Q: The target is the Ig-like domain of human SPEG neighbor protein, and the binder is a nanobody.
Target sequence: PRVLEPLKDVVLIEGSAAKLTCRISAFPDPFIRWSKDGKELRDGPKYRYVFEDPDVVALVVRDGELADLGQYSINVTNPFGQCSDSARIL
Starting nanobody: EVQLVESGGGLVQAGGFLRLSCELRGSTISSYAMAWFRQAPGKEREFVAGMTRRGYTFEFVKGRFTISRDNAKSTVYLQMSSLKPEDTAIYFCARTGGRSRFLTESVFKYWGRGTQVTVSS
Every structure and binding outcome discussed here is a computed prediction, not a laboratory measurement, and residues are numbered sequentially along each chain. Take E105→V first. What does E105 do, and what does the replacement change?

A: E105 sits in CDR3 and forms a salt bridge with target R42. With V105 the mutant ranks level with the start, which remains the current lead. The valine only grazes target F31, E40 and R42, and T52 stops packing on target P79. Valine has no charge to offer R42, yet the prediction shows no net cost, and the contacts don't say why.

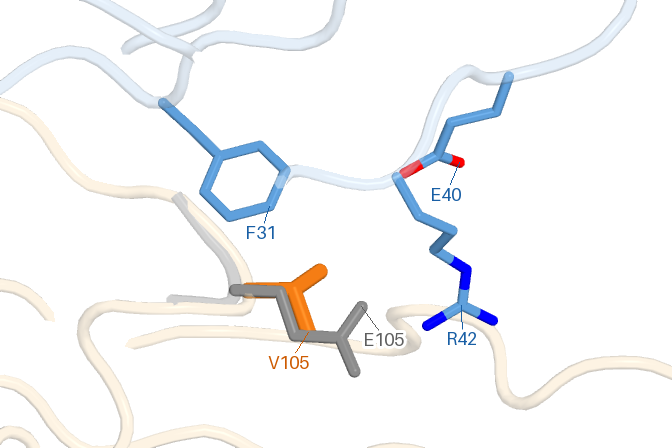
E105→V with the old side chain in gray, the new one in orange and target residues F31, E40 and R42 in blue. Each close-up shows one of several predicted models, with close polar atoms joined by dashes; the description keeps to bonds found in a majority of the models.

Q: Next is Y56→V, in CDR2. What does the tyrosine touch?

A: Y56 lies against target P28, P79 and F80. The valine mutant ranks lower, so the current lead stays. The model gives V56 no reliable placement, so there are no new contacts to read. A likely reason is size: valine is smaller and has no aromatic ring to cover two prolines and a phenylalanine.

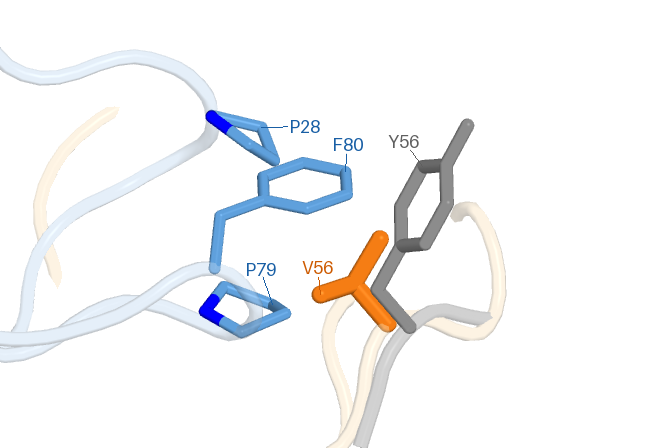
Y56→V laid onto the earlier design's pose, with target residues P28, P79 and F80.

Q: R54→E, also in CDR2, reverses a charge. What is at stake there?

A: R54 has no lasting contact with the target. The modelled interaction gets stronger with glutamate, and this mutant becomes the current lead. E54 itself does little more than touch target F27. Elsewhere, L103 gains packing on target P30 while T52 loses P79. These small shifts don't really explain the gain.

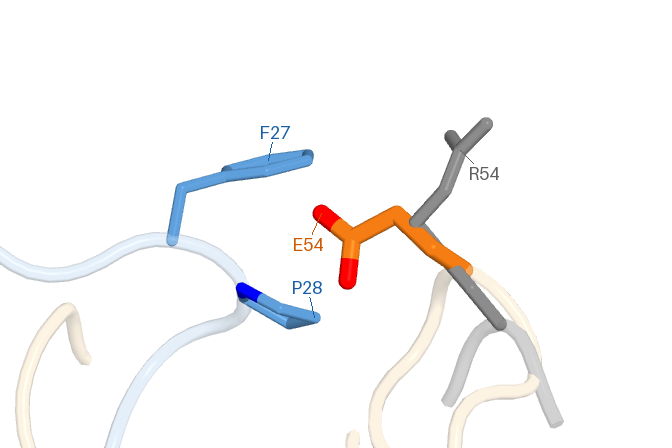
R54→E, with target residues F27 and P28.

Q: Now two replacements together, F58→L/F102→I. Where do these phenylalanines sit?

A: F58, in CDR2, packs on target F31, N78 and P79. F102, in CDR3, reaches target I24, P30, I32, F51, D55 and V57. The double mutant ranks lower and is set aside. Neither new side chain is placed with confidence. Both replacements trade an aromatic ring for a smaller aliphatic group, which may fill the space less well, but the pair can't show which one matters more.

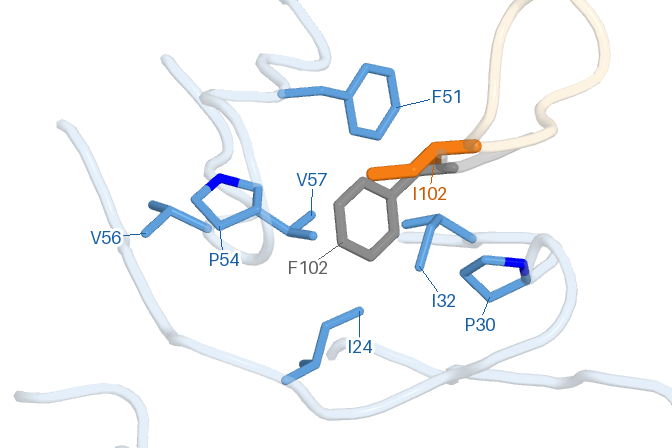
F102→I, with target residues I24, P30, I32, F51, P54, V56 and V57.

Q: What about F102→Y alone, which keeps the ring but adds a hydroxyl?

A: The phenylalanine has the same six target neighbors as before. The tyrosine mutant holds level, and the current lead is unchanged. Y102 still packs on target I24, P30, I32, F51 and V57, missing only D55, while L103 loses P30. Similar size and aromaticity probably account for the similar result.

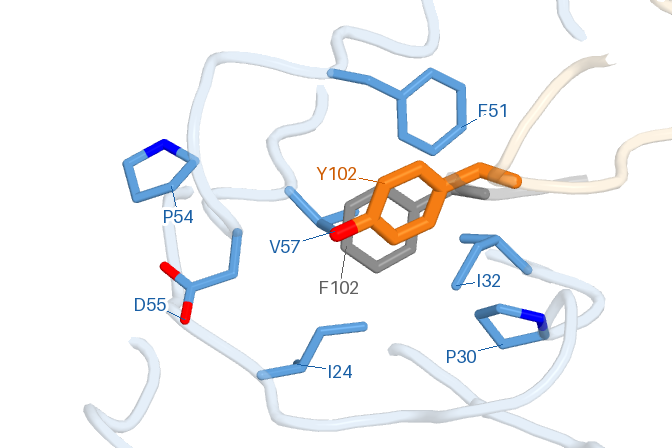
F102→Y, with target residues I24, P30, I32, F51, P54, D55 and V57.

Q: T104→S trims one methyl group in CDR3. What does T104 contact?

A: It packs on target Y49 and F51. The serine mutant ranks higher and becomes the current lead. S104 keeps both contacts, and the nearby V107 now packs on target F51 as well. The smaller side chain perhaps leaves room for that extra contact.

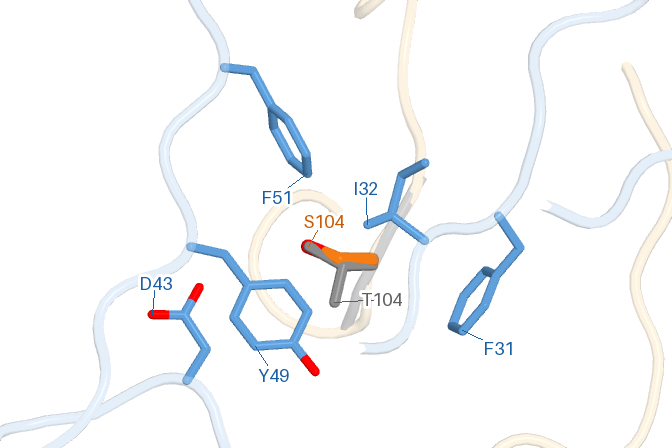
T104→S, with target residues F31, I32, D43, Y49 and F51.

Q: Next door, S106→Y/V107→R. What do the old residues do?

A: S106 hydrogen-bonds to target D43 and packs on it, and V107 packs on target F51. The double mutant ranks far lower, so the lead stands. Y106 spreads over target R42, D43 and Y49, but the hydrogen bond to D43 is no longer seen. R107 still packs on F51. Meanwhile S104 loses F51, and E105 ends up near target E40, a like charge. The bulk of tyrosine may disturb this stretch, though the two replacements can't be separated.

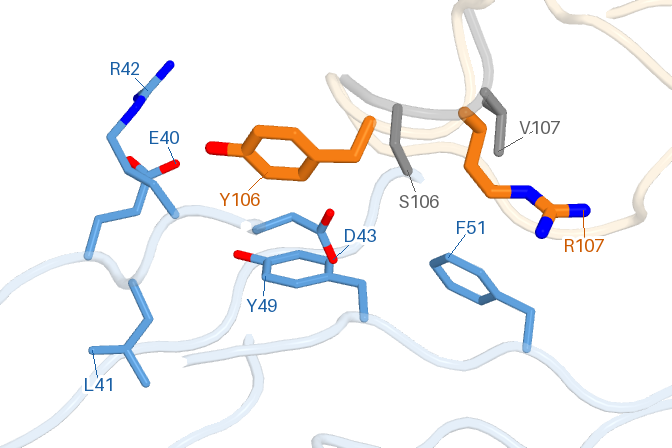
S106→Y/V107→R, with target residues E40, L41, R42, D43, Y49 and F51.

Q: Return to position 102, this time with F102→L by itself.

A: In the lead, F102 still packs on target I24, P30, I32, F51, D55 and V57. The leucine mutant ranks far lower and isn't carried forward. L102 keeps only target P30 and F51. A smaller, non-aromatic side chain seems to leave much of this greasy patch uncovered.

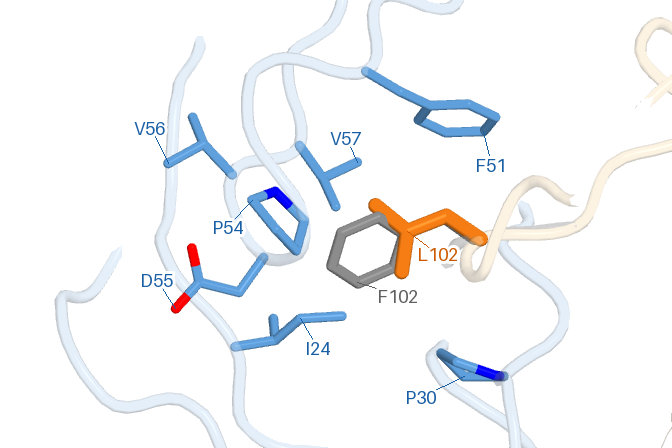
F102→L, with target residues I24, P30, F51, P54, D55, V56 and V57.

Q: And F102→L/V107→R, on that same lead?

A: F102 has the contacts just listed, and V107 packs on target F51. Here the modelled interaction gets stronger, and the double mutant becomes the current lead. L102 now packs on target P30, F51, D53, P54 and V57. R107 keeps F51 and adds a salt bridge with target D53, to which S100 also hydrogen-bonds. T52 gains D29 and P79, while Y56 loses P28, F58 loses F31 and L103 loses P30. Since F102→L alone ranks far lower, the gain depends on V107→R being present, plausibly through its charge pairing with D53.

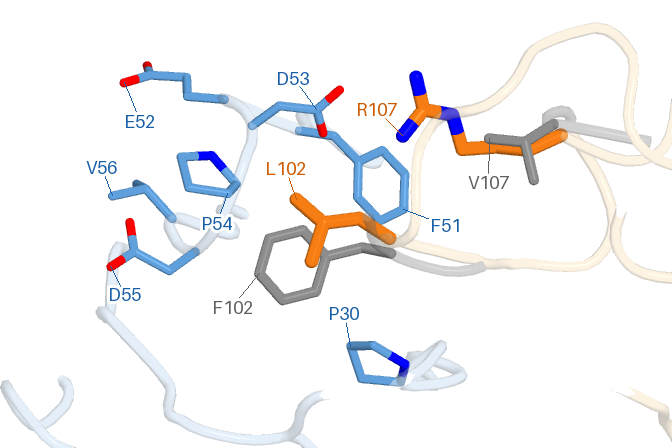
F102→L/V107→R, with target residues P30, F51, E52, D53, P54, D55 and V56.

Q: Then try R107→Q. Does position 107 need the charge, or only a long polar side chain?

A: R107 packs on target F51 and pairs with D53. The glutamine mutant ranks far lower, and the lead is kept. Q107 has no trustworthy placement, so its contacts can't be judged. The simplest inference is that neutral glutamine can't replace the salt bridge to D53.

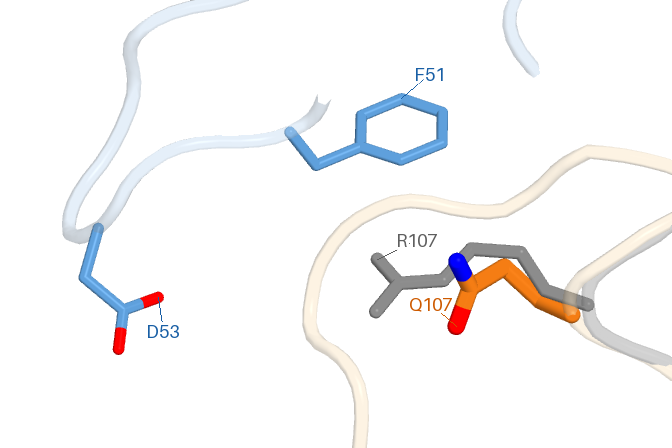
R107→Q, with target residues F51 and D53.

Q: L103→F enlarges a different CDR3 side chain. What does L103 hold?

A: It packs on target D29 and F31, and its backbone hydrogen-bonds with the backbone of target P30 and I32. With phenylalanine, the prediction falls far below the lead, which stays. F103 keeps all of these contacts and adds packing on P30. Y56 regains P28 and F58 regains F31, but R45 loses its backbone hydrogen bond to target R42, and T52 loses D29 and P79. The larger ring may fit locally at the expense of contacts elsewhere.

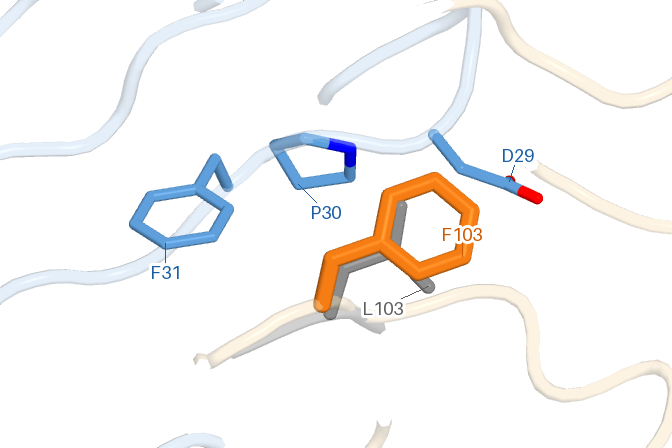
L103→F, with target residues D29, P30 and F31.

Q: What of F58→E/E105→D?

A: F58 packs on target N78 and P79, and E105 forms its salt bridge with target R42. The double mutant ranks far lower and is dropped. Neither new side chain has a dependable pose. F58→E puts a charge where a greasy ring had been, and E105→D keeps the charge on a shorter side chain. The first looks the more disruptive, but the pair doesn't prove it.

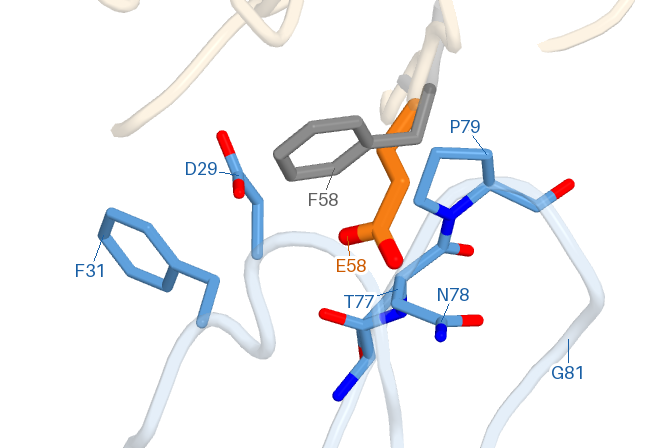
F58→E laid onto the earlier design's pose, with target residues D29, F31, T77, N78, P79 and G81.

Q: L102→Y brings a ring back to position 102, now with R107 in place. What does L102 touch?

A: Target P30, F51, D53, P54 and V57. The tyrosine mutant ranks far lower, leaving the lead as it was. Y102 packs on target I24, P30, F51 and V57, and its side chain hydrogen-bonds to the backbone of P54. Y56 gains P28 and F58 gains F31. Against that, S100 loses its hydrogen bond to D53, T52 loses D29 and R101 loses F27. Tyrosine matches phenylalanine when V107 is present, so the larger ring may simply suit the R107 arrangement less well.

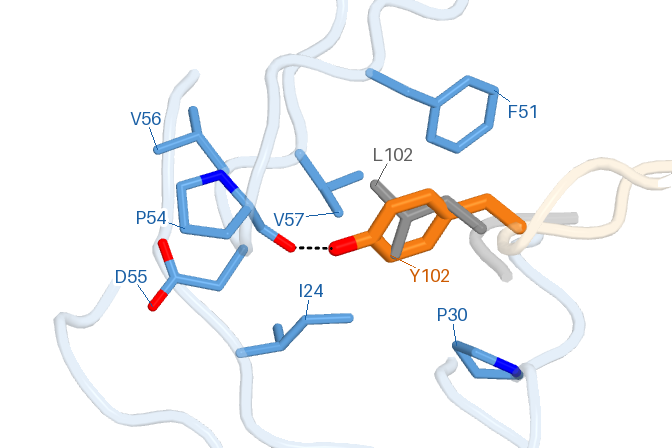
L102→Y, with target residues I24, P30, F51, P54, D55, V56 and V57.

Q: Consider R101→F/L102→I. What does R101 contribute?

A: R101 packs on target F27 and D29 and forms a salt bridge with D29. L102 covers the same patch as before. This mutant ranks far lower, and the lead holds. F101 moves to target D53 and P54, while I102 packs on I24, P30, I32, F51, P54 and D55. R53 picks up a salt bridge with D29 and Y56 gains F27 and P28, but S100 loses its hydrogen bond to D53 and F108 loses F31. Phenylalanine can't supply R101's charge, a possible cause, though isoleucine may share the blame.

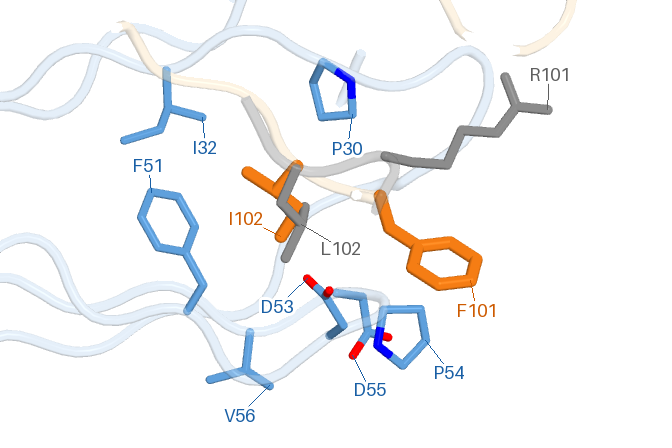
R101→F/L102→I, with target residues P30, I32, F51, D53, P54, D55 and V56.

Q: A33→T/R53→L changes CDR1 and CDR2. Do those residues matter?

A: Both make only slight contact with target D29. Even so, the double mutant ranks far lower and isn't kept. T33 still brushes D29, and L53 has no steady contact. Y56 gains P28, but T52 loses P28 and P79, and R101 loses F27. Removing a positive charge near D29 could hurt, yet the contacts are too thin to explain so large a drop.

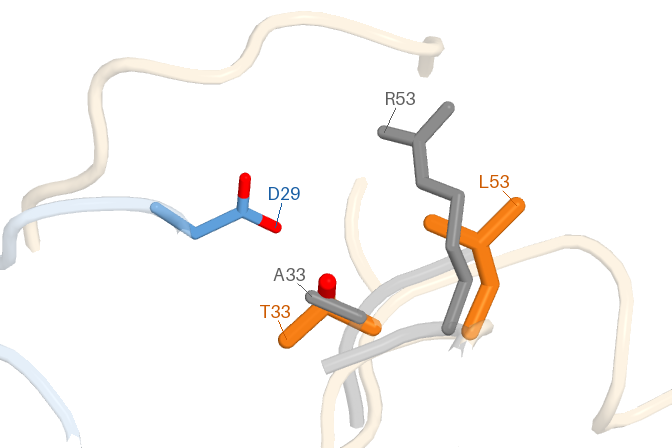
A33→T/R53→L, with target residue D29.

Q: T96→Q/S100→T stays within CDR3. What are the starting contacts?

A: T96 has no steady target contact, and S100 hydrogen-bonds to target D53. The double mutant ranks higher and becomes the current lead. Q96 lightly touches D29, while T100 packs on D53 with no hydrogen bond seen. Y56 gains P28, R101 gains A26 and L102 gains I24, against the loss of P28 by T52. The wider packing may help, but the gain can't be assigned to either replacement.

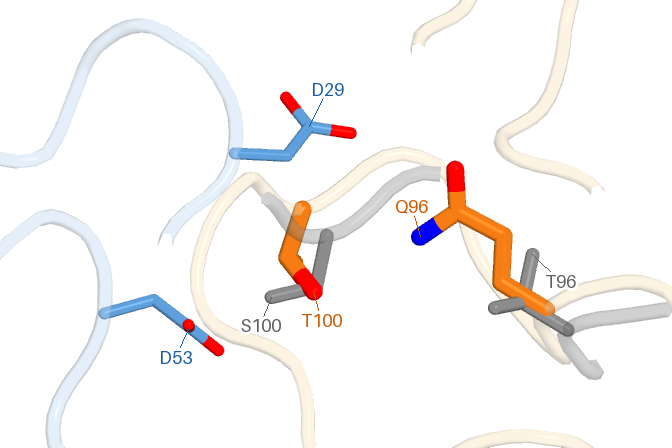
T96→Q/S100→T, with target residues D29 and D53.

Q: Now L102→F/R107→T.

A: L102 packs on target I24, P30, F51, P54, D55 and V57, and R107 packs on F51 and pairs with D53. The mutant ranks far lower, so the lead remains. F102 covers I24, P30, I32, F51, D55 and V57, but T107 keeps only F51. T100 loses D53, R101 loses A26, T52 trades D29 for P28, L103 gains P30, and R45 comes near target R42, a like charge. The patch is still well covered, so the lost salt bridge is a reasonable suspect.

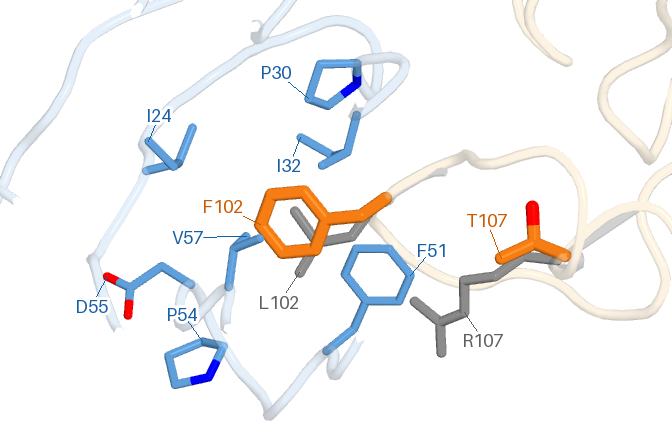
L102→F/R107→T, with target residues I24, P30, I32, F51, P54, D55 and V57.

Q: And T100→Y/L102→W, two larger aromatics?

A: T100 packs on target D53, and L102 covers the patch just described. The modelled interaction gets far weaker, and the lead stays. Y100 barely meets D29. W102 packs on I24, P30, I32, F51, D55 and V57. R101 loses its packing on A26 and F27 and its salt bridge with D29, keeping a side-chain hydrogen bond to the backbone of A26. R53 now pairs with D29, and T52 gains P28. The added bulk may push R101 out of place, though the pair hides which ring is responsible.

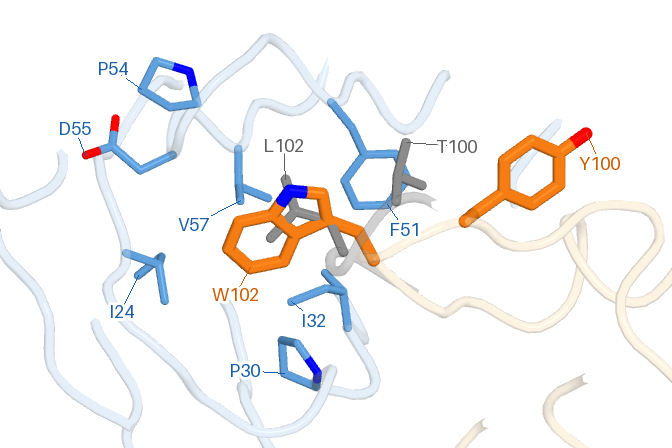
T100→Y/L102→W, with target residues I24, P30, I32, F51, P54, D55 and V57.

Q: Which design finishes as the overall best?

A: The one carrying R54→E, T104→S, F102→L, V107→R, T96→Q and S100→T. It is predicted to rank far higher than the start.
Final nanobody: EVQLVESGGGLVQAGGFLRLSCELRGSTISSYAMAWFRQAPGKEREFVAGMTREGYTFEFVKGRFTISRDNAKSTVYLQMSSLKPEDTAIYFCARQGGRTRLLSESRFKYWGRGTQVTVSS

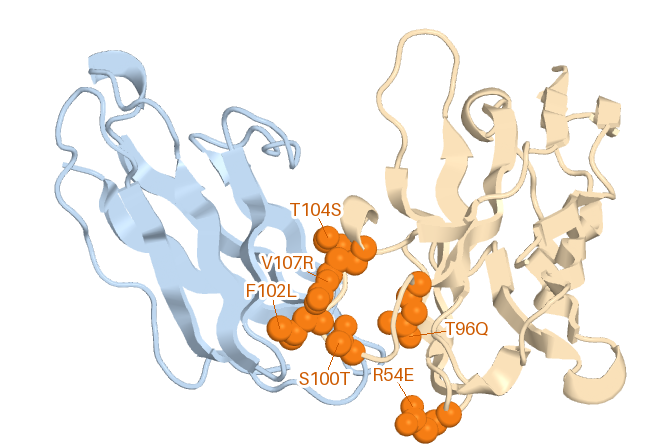
The whole final complex, target in pale blue and binder in pale orange, with the side chains that differ from the start as orange spheres.

Q: So what does this target want from a binder?

A: The predictions favor a CDR3 that joins a greasy center to well-placed charges. Position 102 needs a hydrophobic side chain over target I24, P30, F51 and V57, and its best size depends on position 107. Phenylalanine or tyrosine serves beside V107, while leucine does well only alongside R107. Position 107 then favors arginine, which can pair with D53: glutamine alone ranks far lower, and threonine does too, though in a pair. Arginine is no cure-all, since it also fails beside Y106.

Leucine suits position 103, and a small serine suits 104. At 106, serine contacts D43, and tyrosine is doubtful. R101 appears useful for D29, though it is only tested in a pair. An acid at 105 can pair with R42, but valine holds level in the starting design, so the need is uncertain.

In CDR2, keep an aromatic at 56 against P28, P79 and F80, and probably at 58 near N78 and P79. Glutamate at 54 helps for reasons the contacts don't show, as does the pair Q96 and T100. What to avoid is neutralizing R107, adding bulk at 103, or changing 102 without regard to 107.